A tryptophan on one of the helices of the target, a bacterial RelE/StbE family addiction module toxin, is the landmark of this binding site. Around it lie leucines, polar and charged helical residues, and a short stretch of strand. The binder is a 114-residue nanobody.

Target sequence: MDSFDVIISPKALSQLNDYIDYLQYTLLNDQAAYNVWQDALETREQLSKVAGSLKFCAHPQLKKNGYRAIHFMRHRYLMLYRVEGTTAYVDAVYHQLQDYENTFADELKH

Starting nanobody: QVQLVETGGGLVQPGGSLRLSCTASGFSLRFADATWYRQAPGKQRELVAVISARDGSTNYTDSVRGRFTISRDNTKNMVYLQMNSLKPEDTAVYYCNVELVDSWGQGTQVTVSS

Modelled complex:
Amino acid sequence: MDSFDVIISPKALSQLNDYIDYLQYTLLNDQAAYNVWQDALETREQLSKVAGSLKFCAHPQLKKNGYRAIHFMRHRYLMLYRVEGTTAYVDAVYHQLQDYENTFADELKH
Amino acid sequence: QVQLVETGGGLVQPGGSLRLSCTASGFSLRFADATWYRQAPGKQRELVAVISARDGSTNYTDSVRGRFTISRDNTKNMVYLQMNSLKPEDTAVYYCNVELVDSWGQGTQVTVSS
């Protein structure tokens, strides 16, 4: 079975933590926060199996740099990642409704 | 910004005790399972103890069972390893790790010697 090592960057983890904090401390919904954390674990596991098969992002700059997205299994979040060899590097996490491709592309210019 | 920092190591005689601490910054530990590993010179990093975020259950490698206790304090964003009845074979650099965090801290050296 082909599989990928998955590495979650500190930035991506911080973004995930911020979304979870919002659910728990602003919306006062501990169960939703827990469920999103569990979904992140499951999504990482799925990514280890499918990282080479998912479509590239549409934004030209992200596509040129090899970025793809994997959506969370049960929530409206996604991981932006790139593959090098047999390793998938998750460089960001966004909510699906954000303008995440433009936002991330702007960050890459730095 | 996301960091794990291990402290509490030192030099101790056989039979002694140490308490290691792992401080997380830049994210919250409350939902993450936490693990202590150790690495002796020339060996691969090995699992020592794990604590579940879900129910607080713990598990240990056989060589430390009954001597080491892993615990956590989510209000301080910390994980601990209480090490009792230390033996020379426990000499290693100790590292903490948590779910989804793929980086390692610098570790804390534990040396058990007469």

Every structure and binding outcome here is computed, and none is measured. Numbering runs sequentially along each chain rather than by an antibody scheme.

At the start, the nanobody's CDR1 and CDR3 loops both meet that tryptophan, Trp37. Each variant is made from, and compared with, the parent sequence, meaning the best design so far.

## Variant 1: A32Q

Binder Ala32, in CDR1, rests against target Trp37. What is the binding outcome of A32Q?

Prediction: A reduction, so the parent sequence stays. The variant has no reliable placement on the target. Glutamine is probably too long for a spot that suits a methyl group.

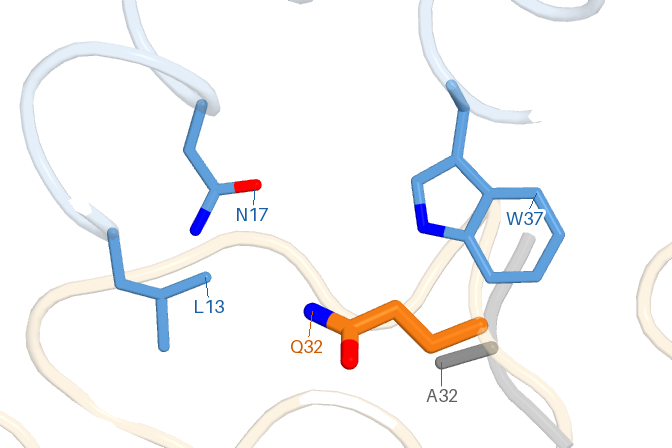
A32Q, with the old side chain in gray, the new one in orange, and target Leu13, Asn17 and Trp37 in blue. Here and below, any dashes link polar atoms that lie close in one sampled model; the discussion ignores those that don't recur across predictions.

## Variant 2: F31I

Binder Phe31, in CDR1, touches target Ile20, Gln24, Ala33, Tyr34 and Trp37, and its backbone hydrogen-bonds to Trp37. True or false: F31I makes the nanobody a weaker binder?

Prediction: True, it becomes weaker, and the change is dropped. The new contacts are uncertain, but branched isoleucine may be a poor substitute for a flat ring.

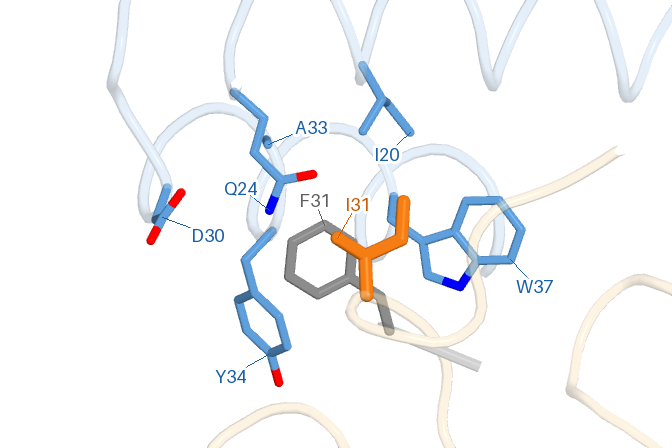
F31I among target Ile20, Gln24, Asp30, Ala33, Tyr34 and Trp37.

## Variant 3: V101I

Binder Val101, in CDR3, lies against target Leu13. Is binding enhanced by V101I?

Prediction: No, it is diminished, and valine stays. No dependable complex emerges to explain why, though even one extra carbon may crowd this spot.

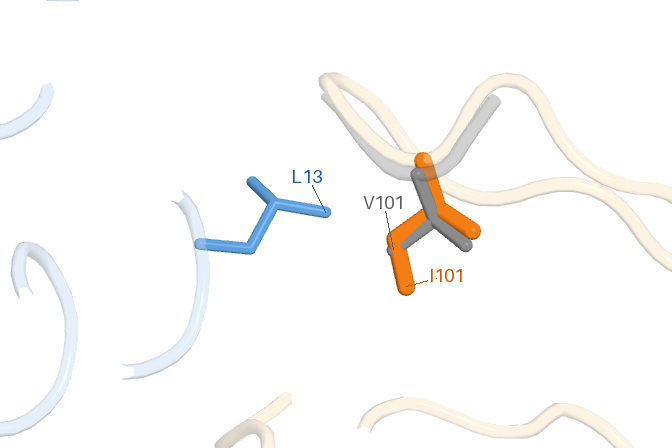
V101I beside target Leu13.

## Variant 4: F31Y

Binder Phe31 sits between target Ile20 and Gln24 on one side and Ala33, Tyr34 and Trp37 on the other. Does F31Y improve, impair or maintain binding?

Prediction: It likely maintains binding, and the parent sequence is kept. Tyrosine preserves most of the ring's contacts and adds hydrogen bonds to target Gln24 and Asp30. These may only repay the cost of taking the hydroxyl out of water.

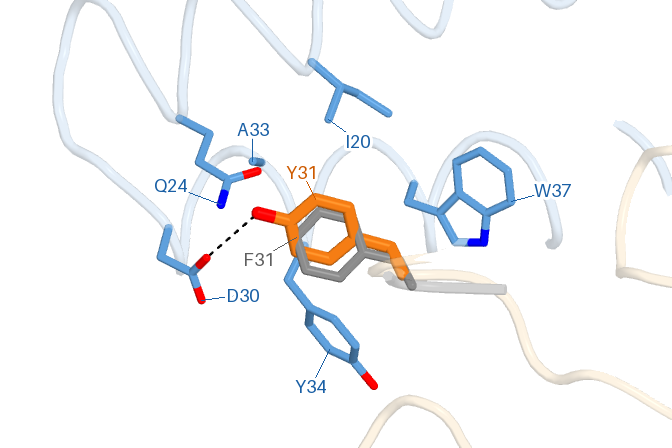
F31Y with target Ile20, Gln24, Asp30, Tyr34 and Trp37.

## Variant 5: G26T/L100K

Binder Gly26, in CDR1, only grazes target Ser14 and Asn17, while Leu100, in CDR3, nestles among target Leu13, Trp37 and Leu41. What does G26T/L100K do to binding?

Prediction: It reduces binding, and neither change is kept. The bound arrangement is unresolved. A lysine charge among hydrophobic residues is a plausible cause, but the loss of glycine's flexibility could also matter.

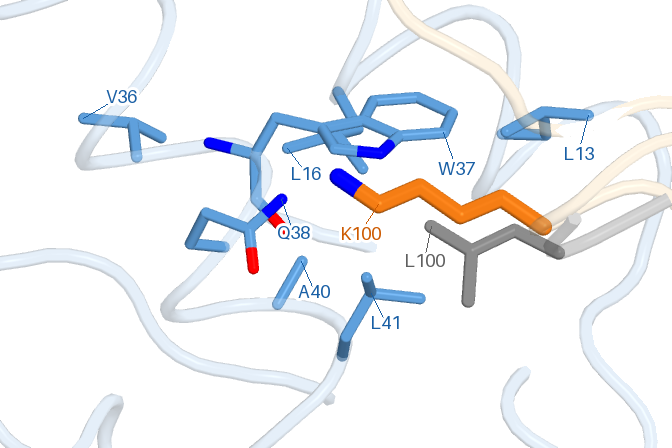
L100K laid onto the parent's pose, near target Leu13, Leu16, Trp37 and Leu41.

## Variant 6: R30A/F31Y

Binder Arg30, in CDR1, forms a salt bridge with target Asp21, hydrogen-bonds to Gln24 and touches Tyr25. Its neighbor Phe31 fills the patch between target Ile20 and Trp37. True or false: R30A/F31Y weakens binding?

Prediction: True, so the parent sequence stands. The variant's contacts cannot be assigned with confidence. Since F31Y alone is about neutral, the loss probably comes from removing arginine's charge and reach.

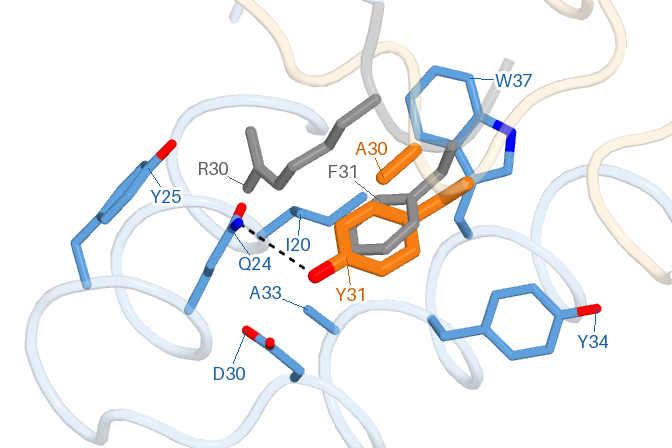
R30A/F31Y with target Ile20, Gln24, Tyr25, Tyr34 and Trp37.

## Variant 7: A32V

The methyl group of binder Ala32 meets target Trp37. Does A32V enhance binding?

Prediction: No, it diminishes binding, and alanine stays. There is no trustworthy structure to inspect. With both polar glutamine and hydrophobic valine losing ground, size looks like the shared problem.

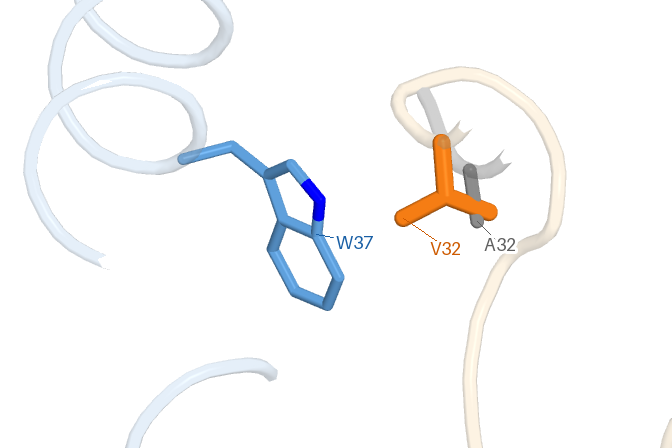
A32V beside target Trp37.

## Variant 8: F27Y/D102S

Binder Phe27, in CDR1, touches target Leu13 and Asn17. Binder Asp102, in CDR3, touches target Ile7, hydrogen-bonds to the Ile8 backbone and forms a salt bridge with Arg44. Is F27Y/D102S likely to improve, impair or maintain binding?

Prediction: It likely improves binding, and this variant becomes the parent sequence. Tyr27 keeps the ring's contacts and adds a hydrogen bond to target Trp37. Ser102 holds on to the strand but gives up the salt bridge. Elsewhere, binder Gln1 reaches target Pro10, and the Phe31 backbone loses its bond to Trp37. The new hydroxyl, the smaller residue at the strand, or both could account for the gain.

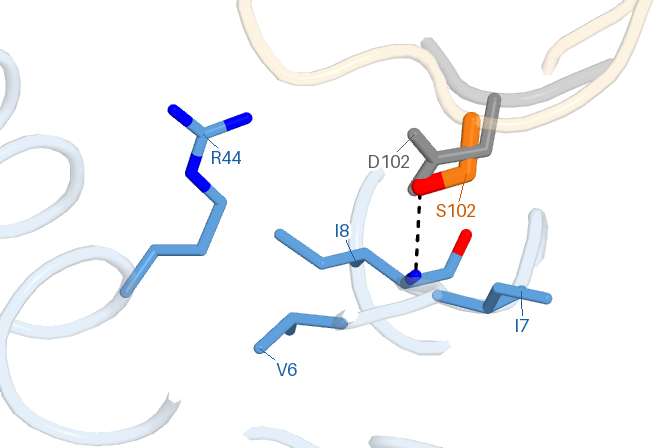
D102S with target Val6, Ile7, Ile8 and Arg44.

## Variant 9: L100R

In the new parent sequence, binder Leu100 is surrounded by target Leu13, Trp37, Ala40, Leu41 and Arg44. What is the binding outcome of L100R?

Prediction: A large reduction, so leucine stays. No convincing complex is found. Arginine would presumably bury a positive charge in a mostly nonpolar pocket, close to the like charge of Arg44.

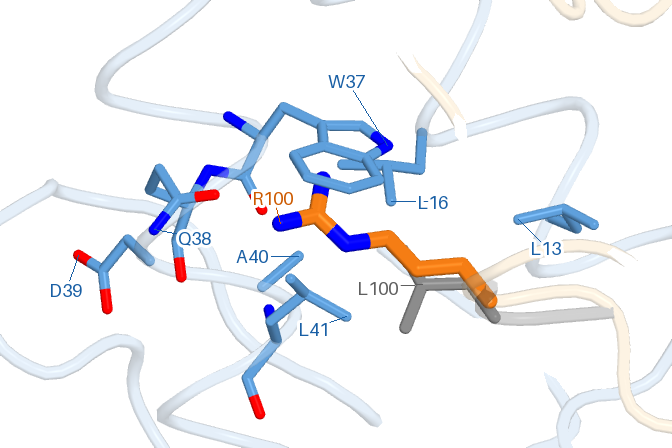
L100R laid onto the parent's pose, near target Leu13, Trp37, Ala40 and Leu41.

## Variant 10: S102M

Binder Ser102 touches target Ile7 and hydrogen-bonds to the backbone of Ile8. True or false: S102M makes a weaker binder?

Prediction: True, much weaker, and serine is retained. The geometry is uncertain, but methionine is longer and has no hydroxyl, so it may fit poorly against the strand's polar backbone.

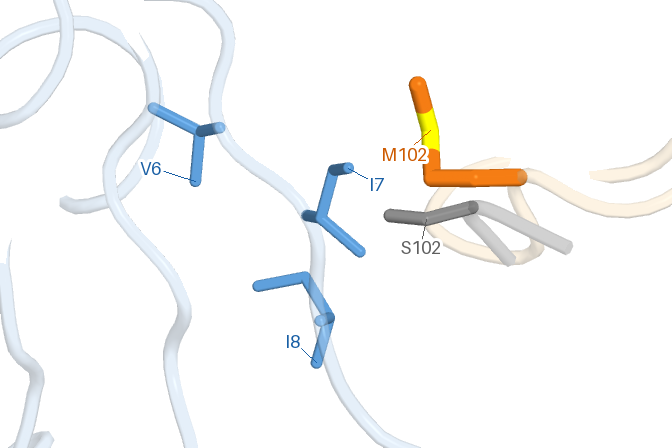
S102M alongside target Val6, Ile7 and Ile8.

## Variant 11: E99V

Binder Glu99, in CDR3, leans on target Trp37 and Leu41. Is binding enhanced by E99V?

Prediction: No, it is greatly diminished, and the change is discarded. The variant cannot be placed reliably. Although both target neighbors are hydrophobic, short, branched valine may lack the reach to meet them, or may distort the loop.

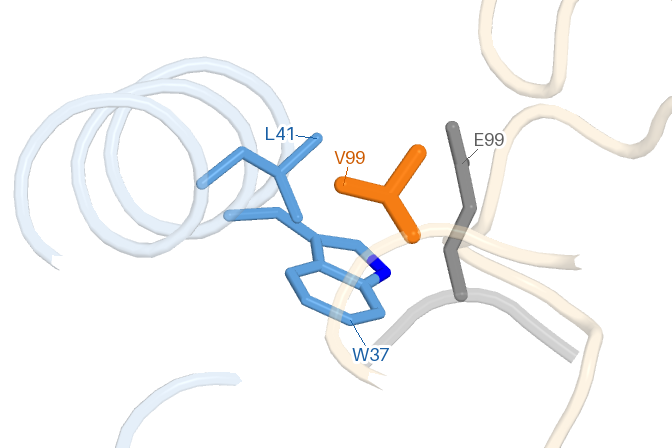
E99V with target Trp37 and Leu41.

## Variant 12: Y27W

Binder Tyr27 contacts target Leu13 and Asn17 and hydrogen-bonds to Trp37. Would you expect Y27W to improve, impair or maintain binding?

Prediction: It likely impairs binding, so tyrosine stays. The larger ring touches target Leu13, Leu16, Asn17 and Trp37, and the backbone of binder Phe31 regains its bond to Trp37. Tyrosine's hydrogen bond is gone, however, and that loss or the added bulk may outweigh the wider contact.

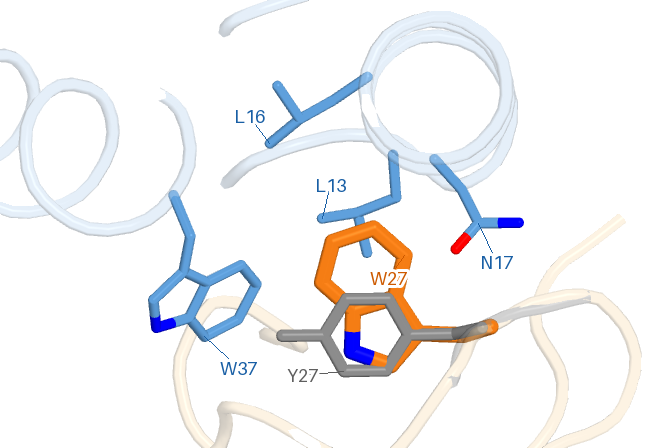
Y27W among target Leu13, Leu16, Asn17 and Trp37.

## Variant 13: L100D

Binder Leu100 occupies the pocket formed by target Leu13, Trp37, Ala40, Leu41 and Arg44. What happens to binding with L100D?

Prediction: A large reduction, leaving the parent sequence in place. No clear binding mode emerges, even though aspartate could in principle pair with Arg44. Charges of both signs fare badly here, suggesting that the pocket needs nonpolar bulk.

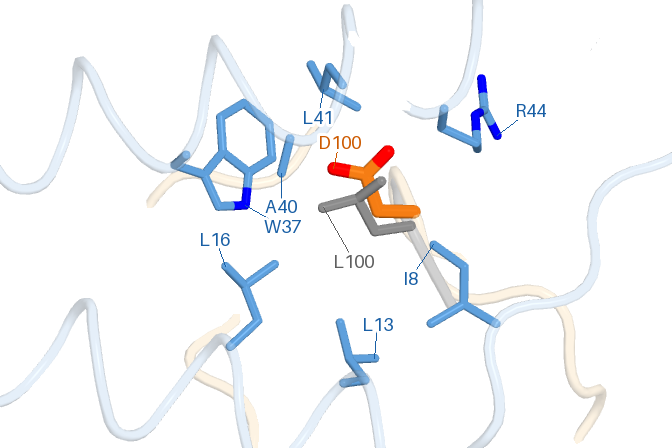
L100D laid onto the parent's pose, near target Leu13, Trp37, Leu41 and Arg44.

## Variant 14: A32L/S102D

Binder Ala32 abuts target Trp37, while binder Ser102 meets target Ile7 and the Ile8 backbone. True or false: A32L/S102D weakens binding?

Prediction: True, by a wide margin, and both changes are dropped. The new contacts are unclear. Crowding by leucine would fit the other results at position 32, but restoring aspartate at 102 may also contribute.

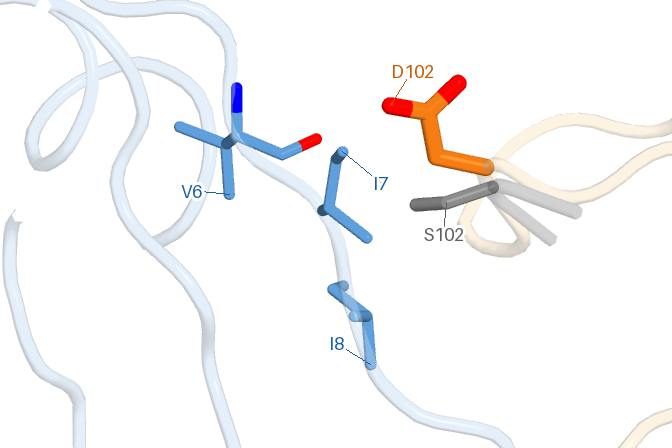
S102D laid onto the parent's pose, beside target Val6, Ile7 and Ile8.

## Variant 15: F31H

In the current parent sequence, binder Phe31 touches target Ala33, Tyr34 and Trp37. Does F31H enhance binding?

Prediction: Yes, greatly, and this variant becomes the parent sequence. His31 contacts target Asn17, Ile20 and Trp37 and hydrogen-bonds to Asp21, while its backbone bonds to Trp37. Histidine probably suits this partly polar patch because it combines a flat ring with a hydrogen bond donor.

The wider interface shifts too. Binder Arg30 now touches target Asn17, Glu99 hydrogen-bonds to target Trp37, and Ser102 bonds to the backbone of target Val6. Binder Tyr27 loses its bond to Trp37, and Gln1 and Val2 release target Pro10 and Leu13.

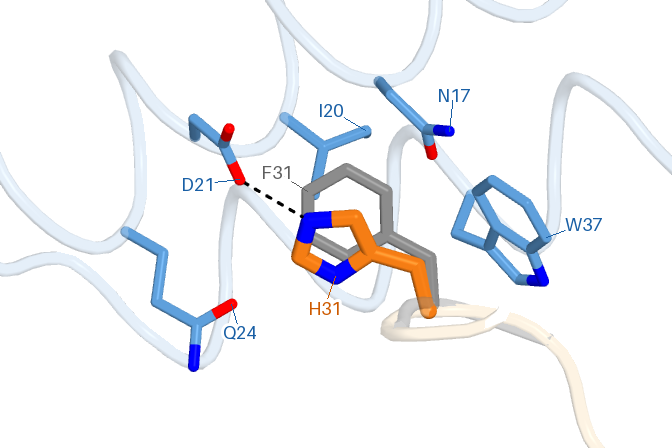
F31H with the old binder laid onto the new pose, near target Asn17, Ile20, Asp21, Gln24 and Trp37.

## Variant 16: L29I

Binder Leu29, in CDR1, makes no consistent contact with the target. Does L29I improve, impair or maintain binding?

Prediction: It likely improves binding, and the change joins the parent sequence. Ile29 has no lasting contact either, so the interface does not explain the gain. An effect on the loop's shape is one possibility.

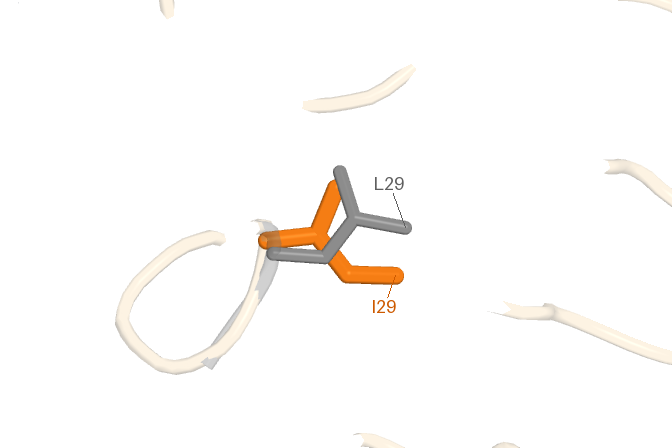
L29I, with no target residue near enough to draw.

## Variant 17: H31L

Binder His31 touches target Asn17, Ile20 and Trp37 and hydrogen-bonds to Asp21. What is the binding outcome of H31L?

Prediction: A large reduction, so histidine stays. Leucine keeps the contacts with Ile20 and Trp37, including the backbone bond, but loses Asn17 and Asp21. Binder Arg30 trades its Asn17 contact and a salt bridge with target Asp18 for hydrogen bonds to Gln24 and Tyr25. Binder Tyr27 gains contact with Trp37, while Arg54, in CDR2, loses a salt bridge with target Asp30. The polar ring may therefore help position a broader network.

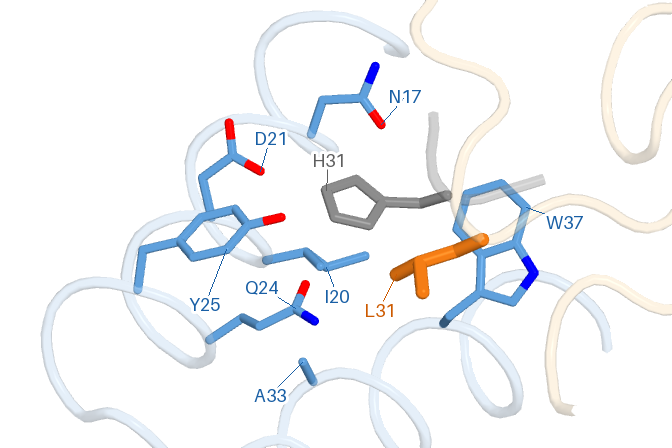
H31L among target Asn17, Ile20, Asp21, Gln24, Tyr25 and Trp37.

## What this target wants

The best design overall is variant 16, which carries F27Y/L29I/F31H/D102S. It is predicted to bind far better than the starting nanobody, with a confidently modelled interface.

Final nanobody: QVQLVETGGGLVQPGGSLRLSCTASGYSIRHADATWYRQAPGKQRELVAVISARDGSTNYTDSVRGRFTISRDNTKNMVYLQMNSLKPEDTAVYYCNVELVSSWGQGTQVTVSS

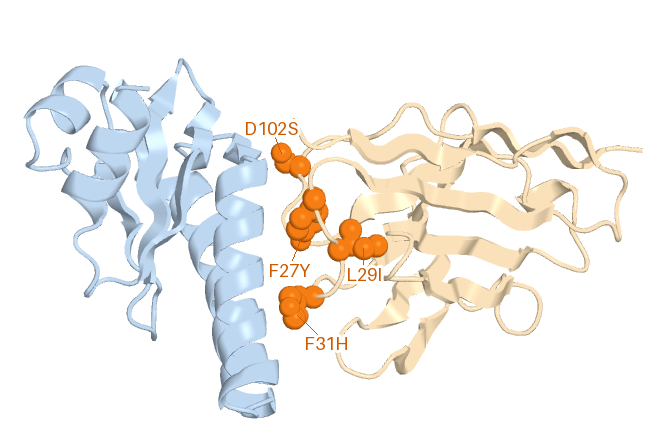
The whole final complex, with the target in pale blue, the binder in pale orange and side chains that differ from the start as orange spheres.

The predictions favor a binder that surrounds target Trp37 with closely fitted side chains. In CDR3, nonpolar Leu100 fills the pocket lined by target Ile8, Leu13, Trp37, Leu41 and Arg44. Long, polar Glu99 hydrogen-bonds to Trp37, and small Ser102 bonds to the target's strand.

In CDR1, they favor a small alanine at 32, a hydrogen-bonding histidine ring at 31, isoleucine at 29, and tyrosine at 27 against target Leu13, although the gain over Phe27 appears only together with Ser102. The Ser28 backbone bonds to target Asn17. Arginines meet the target's acidic residues, with binder Arg30 pairing with Asp18 and Asp21, and binder Arg54 with Asp30.

The predictions disfavor charge at binder position 100, larger side chains at 32 or 101, aliphatic residues at 31, and removal of Arg30. They also argue against tryptophan at 27, valine at 99 and methionine at 102. On this surface, matching size and polarity is expected to help more than adding hydrophobic bulk.